The target was a DUF6894 family protein from Tardiphaga sp., possibly a single domain of it.

Target sequence: MPRYSLNIEYDDGSTLADEDGAEFPDINAAIVEARKSLKALVCDTIDTDGNRVATYIHIGDGSGIKRGVVSIGTVTPDCVKAALKAE

Starting nanobody, numbered sequentially along the chain: DVQLVESGGGLVQPGGSLRLSCAYSGSISIVHAVDWYRQAPGKERELVAGIFFGLGNYADSTNYADSVKGRFTISRDSAKNTVYLQMNSLKPEDTAVYYCNALAERDYYYYDYWGQGTQVTVSS

Computed backbone of the complex, before any changes:
Amino acid sequence: MPRYSLNIEYDDGSTLADEDGAEFPDINAAIVEARKSLKALVCDTIDTDGNRVATYIHIGDGSGIKRGVVSIGTVTPDCVKAALKAE
Amino acid sequence: DVQLVESGGGLVQPGGSLRLSCAYSGSISIVHAVDWYRQAPGKERELVAGIFFGLGNYADSTNYADSVKGRFTISRDSAKNTVYLQMNSLKPEDTAVYYCNALAERDYYYYDYWGQGTQVTVSS
Repeated sequence: MPRYSLNIEYDDGSTLADEDGAEFPDINAAIVEARKSLKALVCDTIDTDGNRVATYIHIGDGSGIKRGVVSIGTVTPDCVKAALKAE
Repeated sequence: DVQLVESGGGLVQPGGSLRLSCAYSGSISIVHAVDWYRQAPGKERELVAGIFFGLGNYADSTNYADSVKGRFTISRDSAKNTVYLQMNSLKPEDTAVYYCNALAERDYYYYDYWGQGTQVTVSS
């Protein structure tokens, strides 16, 4: 199975590289995991009152070539959904 | 739903130049990247160059096959929805059908779309 890295970019421009990566059947499987991870990162920032928020996950292949991207604007974290319904 | 229109292929002498264009369109998909591939007779299709589009102030991410580094340049004009492959110092070994491939997102799923191909022939 191909290997993909899920690299985090924060709103202040800083990054956290995924040096090891993980194996996925294809890019779309990596995107599913990236969306899940981005949701979790946003919720963790809210829960800990963090000072920077993850805004993108950039997906690279085993050669480091960029193959995908997930934006915070395309996800709705569960913690945000619960807050909206509570009113 | 994404349509690709390739142009710029032709016959050129060794050492010459050509510029390929790949115009992409689609109403419901977001195009993230365009790659150029080539296939010579009897050979496998190979990646030549790719560009993954940057967002906002972030730069586009480009990559090249070793065989074309320093001779080919991939670029884009986002206002025209077009990606270019500038091919300089052409060699007979560059003779192939060149295809553009668009990587596009619809409903958080990535799809590949292929052009019909354009012939590049480098001959004395």

Every structure and every change in binding described here was predicted by computation, and none was checked by measurement.

## Positions 32 and 109

We began with arginine in place of both His32 and Tyr109 of the nanobody. His32, in CDR1, only grazed the target's Val69, while Tyr109, in CDR3, rested against the target's Asn28.

The pair was computed to be strongly unfavorable, so the starting design remained the current lead. Arg109 still met Asn28, and Arg32 found no stable partner. Such modest contact changes did not explain so large a loss.

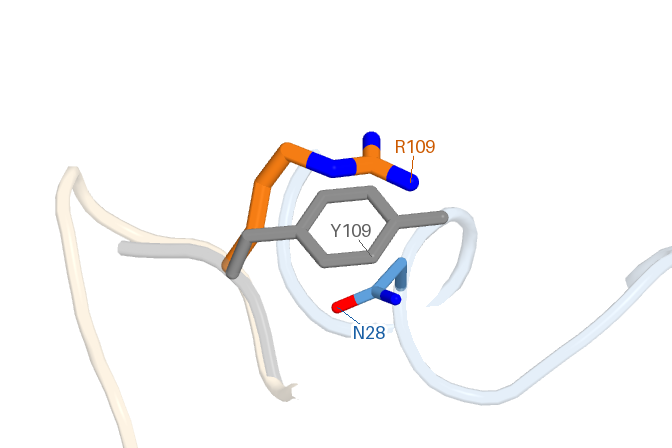
Arginine in place of Tyr109 beside target Asn28, with the old side chain gray, the new one orange and the target's residues blue. Here and below, any dashes link polar atoms that lie close in one sampled model; the description keeps to bonds found in a majority of the models.

## Positions 108 and 109

Next came arginine in place of Tyr108 and phenylalanine in place of Tyr109. Tyr108, also in CDR3, lay against the target's helical residues Arg35 and Thr74, and Tyr109 against Asn28.

This mutant was computed to be unfavorable and was set aside. Phe109 kept the Asn28 contact. Arg108 made a backbone hydrogen bond to Arg35 but lost Thr74, and it brought two positive charges together. That repulsion may have outweighed a new salt bridge from the binder's Glu105 to Arg35.

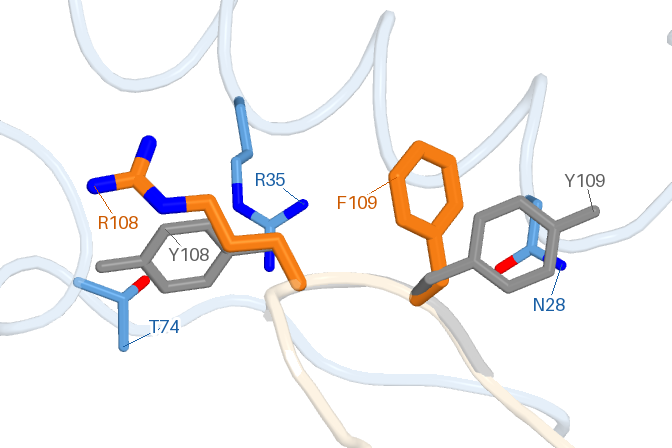
Arginine in place of Tyr108 and phenylalanine in place of Tyr109, with target Asn28, Arg35 and Thr74.

## Positions 52 and 109

Here we had valine in place of Phe52 and methionine in place of Tyr109, the neighbor of target Asn28. Phe52, in CDR2, covered the target's Lys66, Arg67, Gly68 and Val69, where a loop runs into a strand.

The result was computed to be highly unfavorable, and no reliable complex emerged. Glycine leaves a strand's backbone exposed, which suits a flat ring, and valine probably could not cover that surface. Methionine may also have contributed.

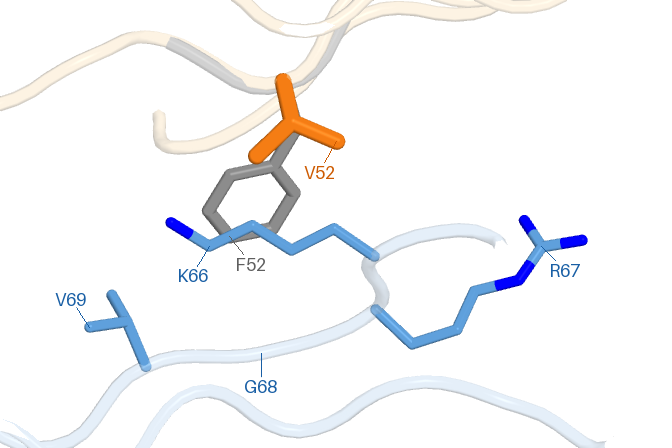
Valine in place of Phe52, overlaid on the earlier pose beside target Lys66 to Val69.

## Positions 103 and 109

This mutant carried isoleucine in place of Leu103 and arginine in place of Tyr109. Leu103, in CDR3, just brushed the target's Arg67, and Tyr109 leaned on Asn28.

The combination was computed to be favorable and became the current lead, carrying both mutations forward. Ile103 had no lasting target contact and Arg109 stayed against Asn28, so the contacts offered no clear reason for the gain. Since arginine was evidently acceptable at 109, Arg32 became the likelier culprit in the first mutant.

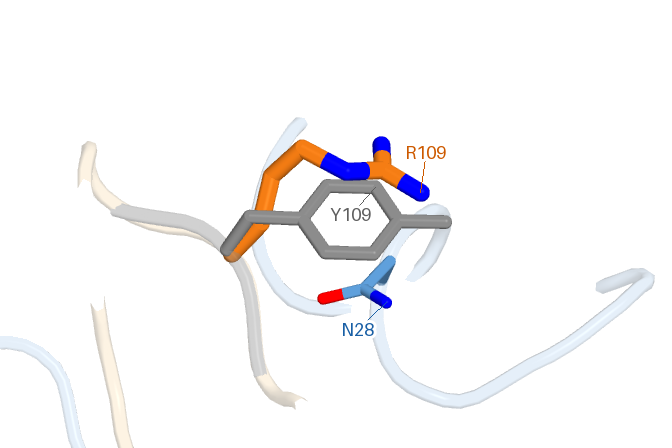
Arginine in place of Tyr109, next to target Asn28.

## Positions 52 and 108

Then came histidine in place of Phe52 and tryptophan in place of Tyr108. The old rings had covered the target's Lys66 to Val69 and its Arg35 and Thr74, respectively.

Although both positions stayed aromatic, the change was computed to be very unfavorable, with no dependable binding mode. Histidine is smaller and more polar than phenylalanine, and tryptophan is bulkier than tyrosine. Either might have spoiled a close fit.

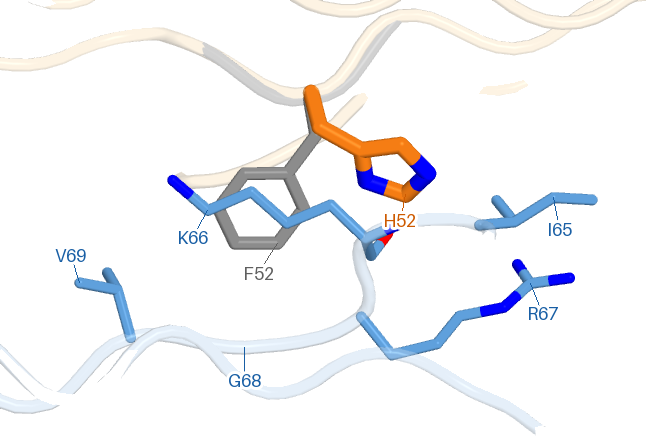
Histidine in place of Phe52, superimposed on the earlier pose with target Ile65 to Val69.

## Positions 35 and 110

The mutations here were glutamate in place of Asp35 and phenylalanine in place of Tyr110. The binder's Asp35, in CDR1, lightly touched target Arg67. Tyr110, in CDR3, nestled against the target's Ile27, Ile31 and Gly68, with a backbone hydrogen bond to Asn28 and a hydrogen bond to the backbone of Val69.

These small changes were computed to be sharply unfavorable, leaving the complex uncertain. Phenylalanine lacks the hydroxyl that presumably bonded to Val69, though the longer acid at 35 could also have been responsible.

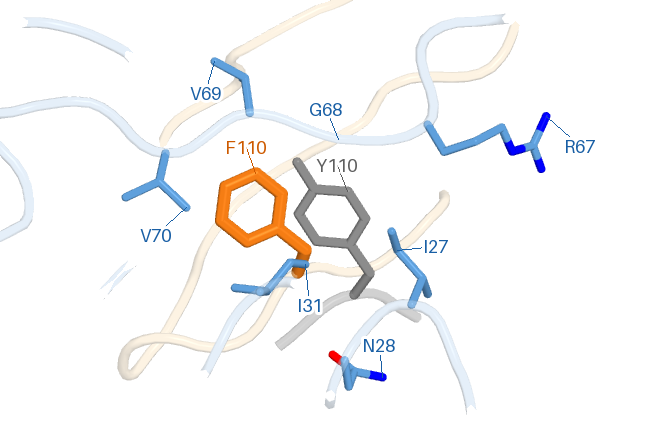
Phenylalanine in place of Tyr110, among target residues including Ile27, Asn28, Ile31 and Val69.

## Positions 52 and 109

Another mutant had glutamate in place of Phe52, which lay along target Lys66 to Val69, and threonine in place of Arg109, which met Asn28.

It was computed to be far less favorable than the current lead, and it could not be placed with confidence. An acid might seem to suit Lys66 and Arg67, but this patch may have needed nonpolar coverage more than a countercharge. Threonine's share was unknown.

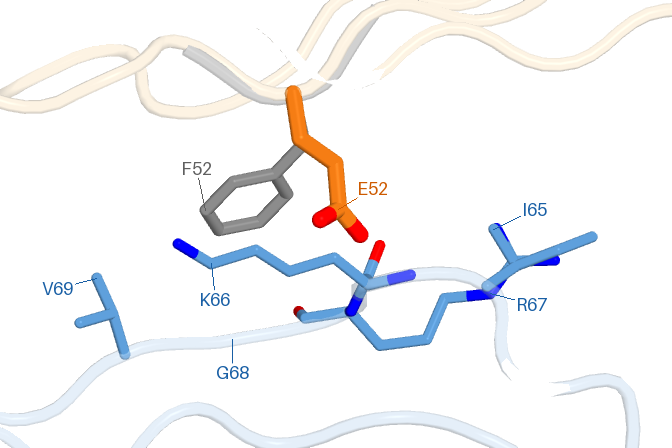
Glutamate in place of Phe52, set on the earlier pose beside target Ile65 to Val69.

## Positions 108 and 110

We next had threonine in place of Tyr108 and serine in place of Tyr110. The first tyrosine contacted target Arg35 and Thr74, and the second bridged the Ile27 helix and the Val69 strand.

Together they were computed to be severely unfavorable, and no trustworthy pose remained. Both replacements kept a hydroxyl, but they probably lacked the reach and packing surface that the rings supplied.

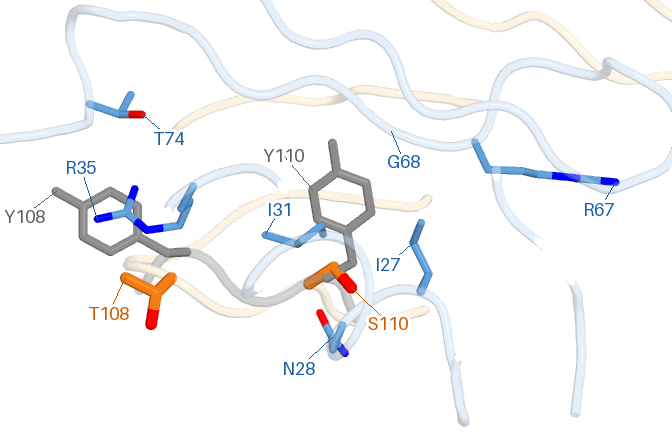
Threonine in place of Tyr108 and serine in place of Tyr110, overlaid on the earlier pose with target Ile27, Ile31, Arg35 and Thr74.

## Positions 55 and 58

In CDR2 came phenylalanine in place of Leu55 and isoleucine in place of Tyr58. Leu55 touched the target's strand residues Tyr56 and Val69. The binder's Tyr58, initially hydrogen-bonded to target Glu9, rested on target His58 in the current lead.

This mutant was computed to be favorable and took over as the current lead, with both mutations retained. Phe55 kept leucine's partners, and Ile58 now met Tyr56 too. Elsewhere, the binder's Asp35 formed a salt bridge with Arg67 and its Ser61 reached Lys66, while its Asn57 lost both packing and a backbone hydrogen bond with Glu9. Better hydrophobic packing around Tyr56 and the new salt bridge plausibly explained the gain, but neither mutation was tested alone.

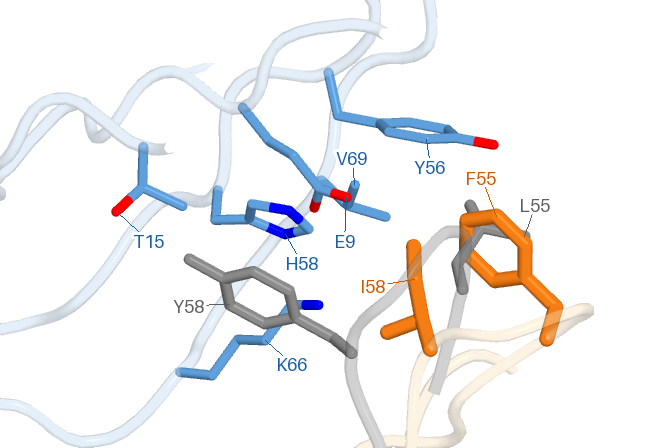
Phenylalanine in place of Leu55 and isoleucine in place of Tyr58, with target residues including Glu9, Tyr56, His58 and Val69.

## Positions 55 and 110

Next were tryptophan in place of Phe55, which lay on target Tyr56 and Val69, and valine in place of Tyr110, which joined the target's helix and strand.

The outcome was computed to be deeply unfavorable, with no credible pose. Valine could supply neither the ring nor the hydroxyl of tyrosine. That alone might have accounted for the loss, so tryptophan's fit at 55 stayed an open question.

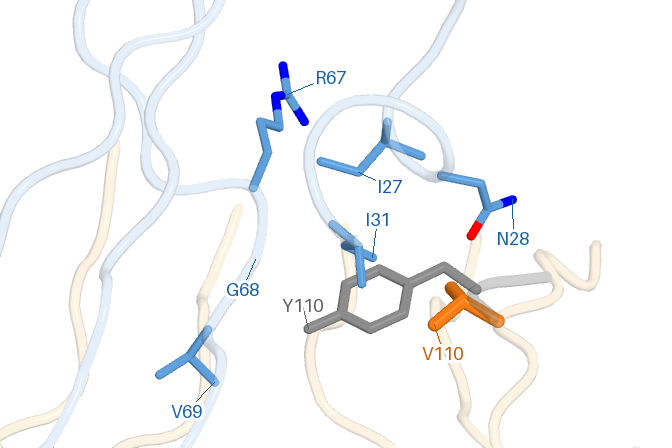
Valine in place of Tyr110, laid on the earlier pose near target Ile27, Ile31 and Val69.

## Positions 35 and 110

This pair put lysine in place of Asp35, now paired with target Arg67, and phenylalanine in place of Tyr110, which hydrogen-bonded to the Val69 backbone.

It was computed to be strongly unfavorable, and the binding mode became unreliable. Lysine would have turned attraction to Arg67 into repulsion, while phenylalanine again removed the hydroxyl. Either could have sufficed.

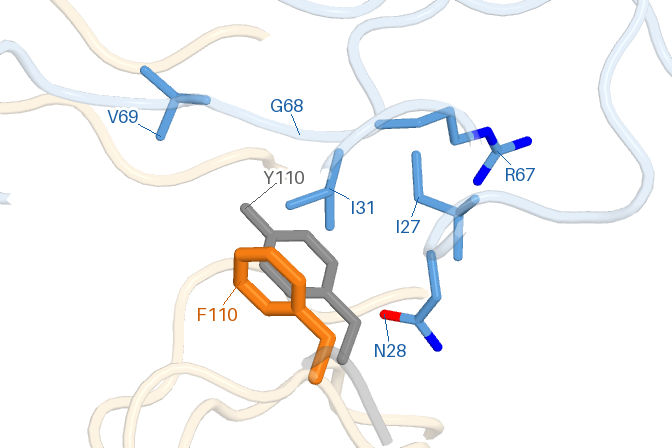
Phenylalanine in place of Tyr110, superimposed on the earlier pose with target Ile27, Ile31, Arg67 and Val69.

## Positions 108 and 110

Then we had aspartate in place of Tyr108, beside target Arg35 and Thr74, and valine in place of Tyr110, beside Ile27, Ile31 and Gly68.

The exchange was computed to be highly unfavorable and yielded no convincing complex. Any attraction between aspartate and Arg35 apparently could not make up for losing both rings.

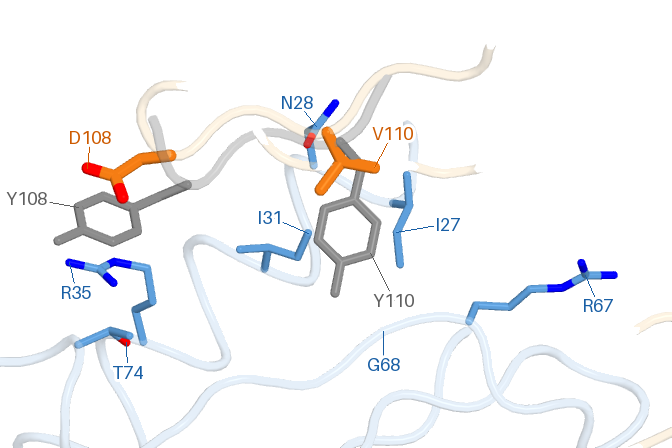
Aspartate in place of Tyr108 and valine in place of Tyr110, set on the earlier pose with target Ile27, Ile31, Arg35 and Thr74.

## Positions 35 and 108

Here the mutations were methionine in place of the binder's Asp35, the partner of target Arg67, and phenylalanine in place of Tyr108, which lay against target Arg35 and Thr74.

Once more the mutant was computed to be very unfavorable, without a dependable pose. Methionine could not form the salt bridge, which seemed the simpler explanation, although a role for the Tyr108 hydroxyl was not excluded.

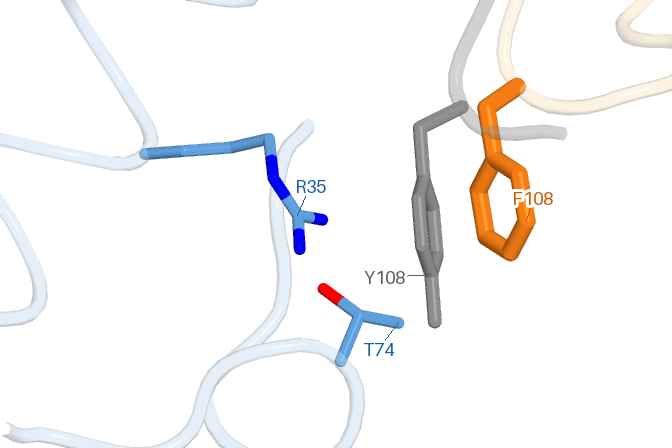
Phenylalanine in place of Tyr108, with target Arg35 and Thr74.

## Positions 108 and 110

Another combination had glycine in place of Tyr108 and leucine in place of Tyr110. The old side chains contacted, respectively, the target's Arg35 and Thr74 and the surface between its Ile27 and Val69.

The pair was computed to be severely unfavorable, and its placement was uncertain. Glycine left no side chain to pack. Leucine might have suited the target's isoleucines, but its side chain could not hydrogen-bond to Val69.

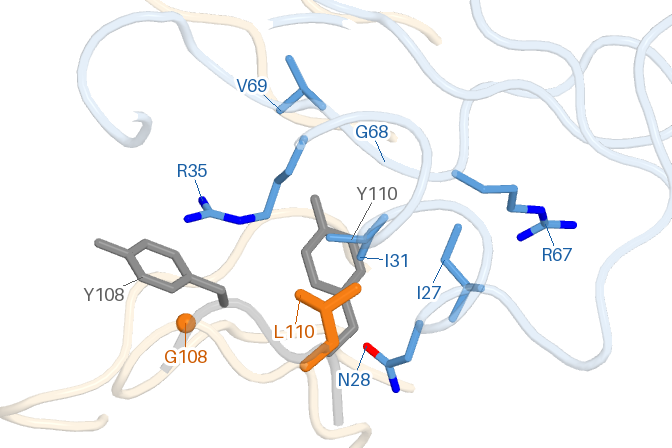
Glycine in place of Tyr108 and leucine in place of Tyr110, overlaid on the earlier pose with target Ile27, Ile31, Arg35 and Val69.

## Positions 52 and 109

This mutant brought methionine in place of Phe52, over target Lys66 to Val69, and asparagine in place of Arg109, against Asn28.

It was computed to be much less favorable than the current lead, again with no reliable complex. Methionine is hydrophobic but flexible, so the flat shape of phenylalanine may have mattered as well. The shorter side chain at 109 could also have cost something.

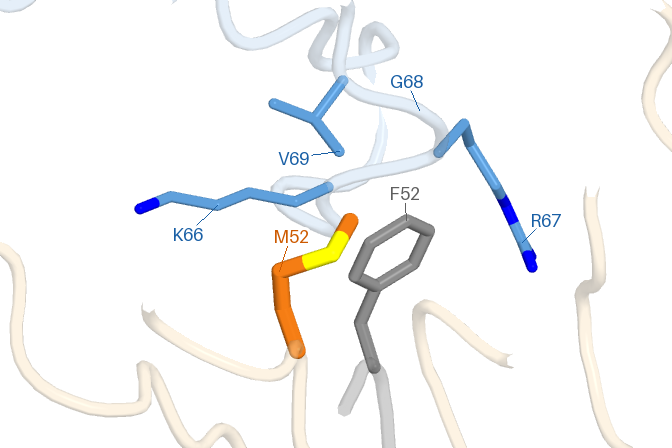
Methionine in place of Phe52, beside target Lys66 to Val69.

## Positions 28 and 107

We also saw glycine in place of the binder's Ile28, in CDR1, and glutamate in place of its Asp107, in CDR3. Neither old residue touched the target consistently.

The effect was computed to be roughly neutral, and the current lead stood. The new residues also made no lasting contact, which probably explained why so little changed.

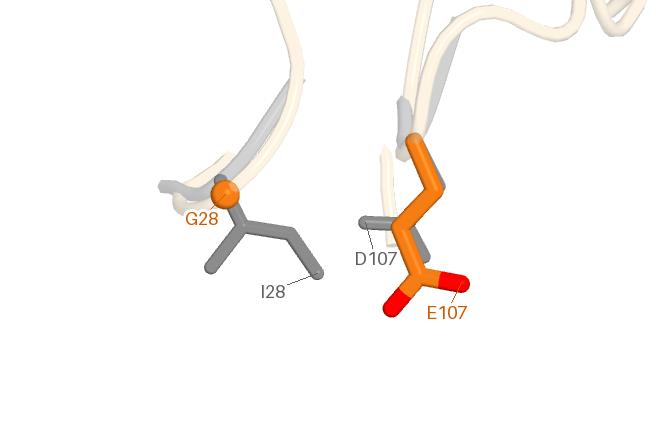
Glycine in place of Ile28 and glutamate in place of Asp107, with no target residue near enough to be drawn.

## What the predictions favored

The best design was the mutant with phenylalanine in place of Leu55, isoleucine in place of Tyr58 and Leu103, and arginine in place of Tyr109. It was computed to be far more favorable than the start, with a confidently modelled interface.

Final sequence: DVQLVESGGGLVQPGGSLRLSCAYSGSISIVHAVDWYRQAPGKERELVAGIFFGFGNIADSTNYADSVKGRFTISRDSAKNTVYLQMNSLKPEDTAVYYCNAIAERDYRYYDYWGQGTQVTVSS

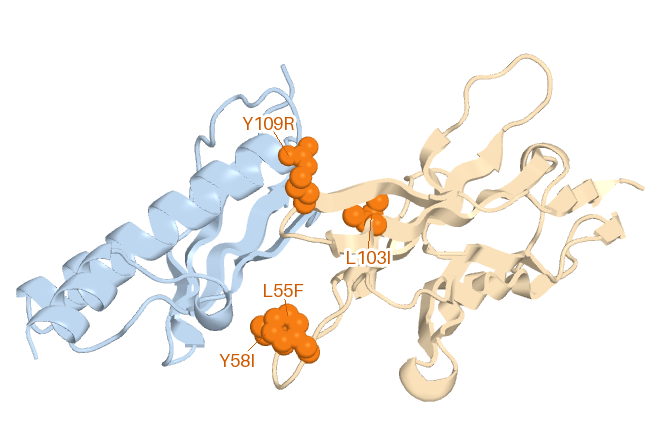
The whole final complex, with the target pale blue, the binder pale orange and the side chains that differ from the start as orange spheres.

Because mutations always came in pairs, the preferences at single positions were inferences. The predictions favored three rings on the binder: phenylalanine at 52 across the target's Lys66 to Val69, tyrosine at 108 against Arg35 and Thr74, and tyrosine at 110, packing on Ile27 and Ile31 while bonding to the Val69 backbone. Every mutant that altered one of them fared worse.

Around these, the predictions favored aspartate at 35 opposite target Arg67, and hydrophobic phenylalanine and isoleucine at 55 and 58 against target Tyr56. Arginine suited 109, beside Asn28, and the framework's Ser61 and Asn63 rested on the target's Lys66 and Ile65.

The changes to avoid were shrinking or swapping the three rings, removing the Tyr110 hydroxyl, replacing Asp35, putting positive charge next to the target's Arg35 or Arg67 and, probably, placing arginine at 32.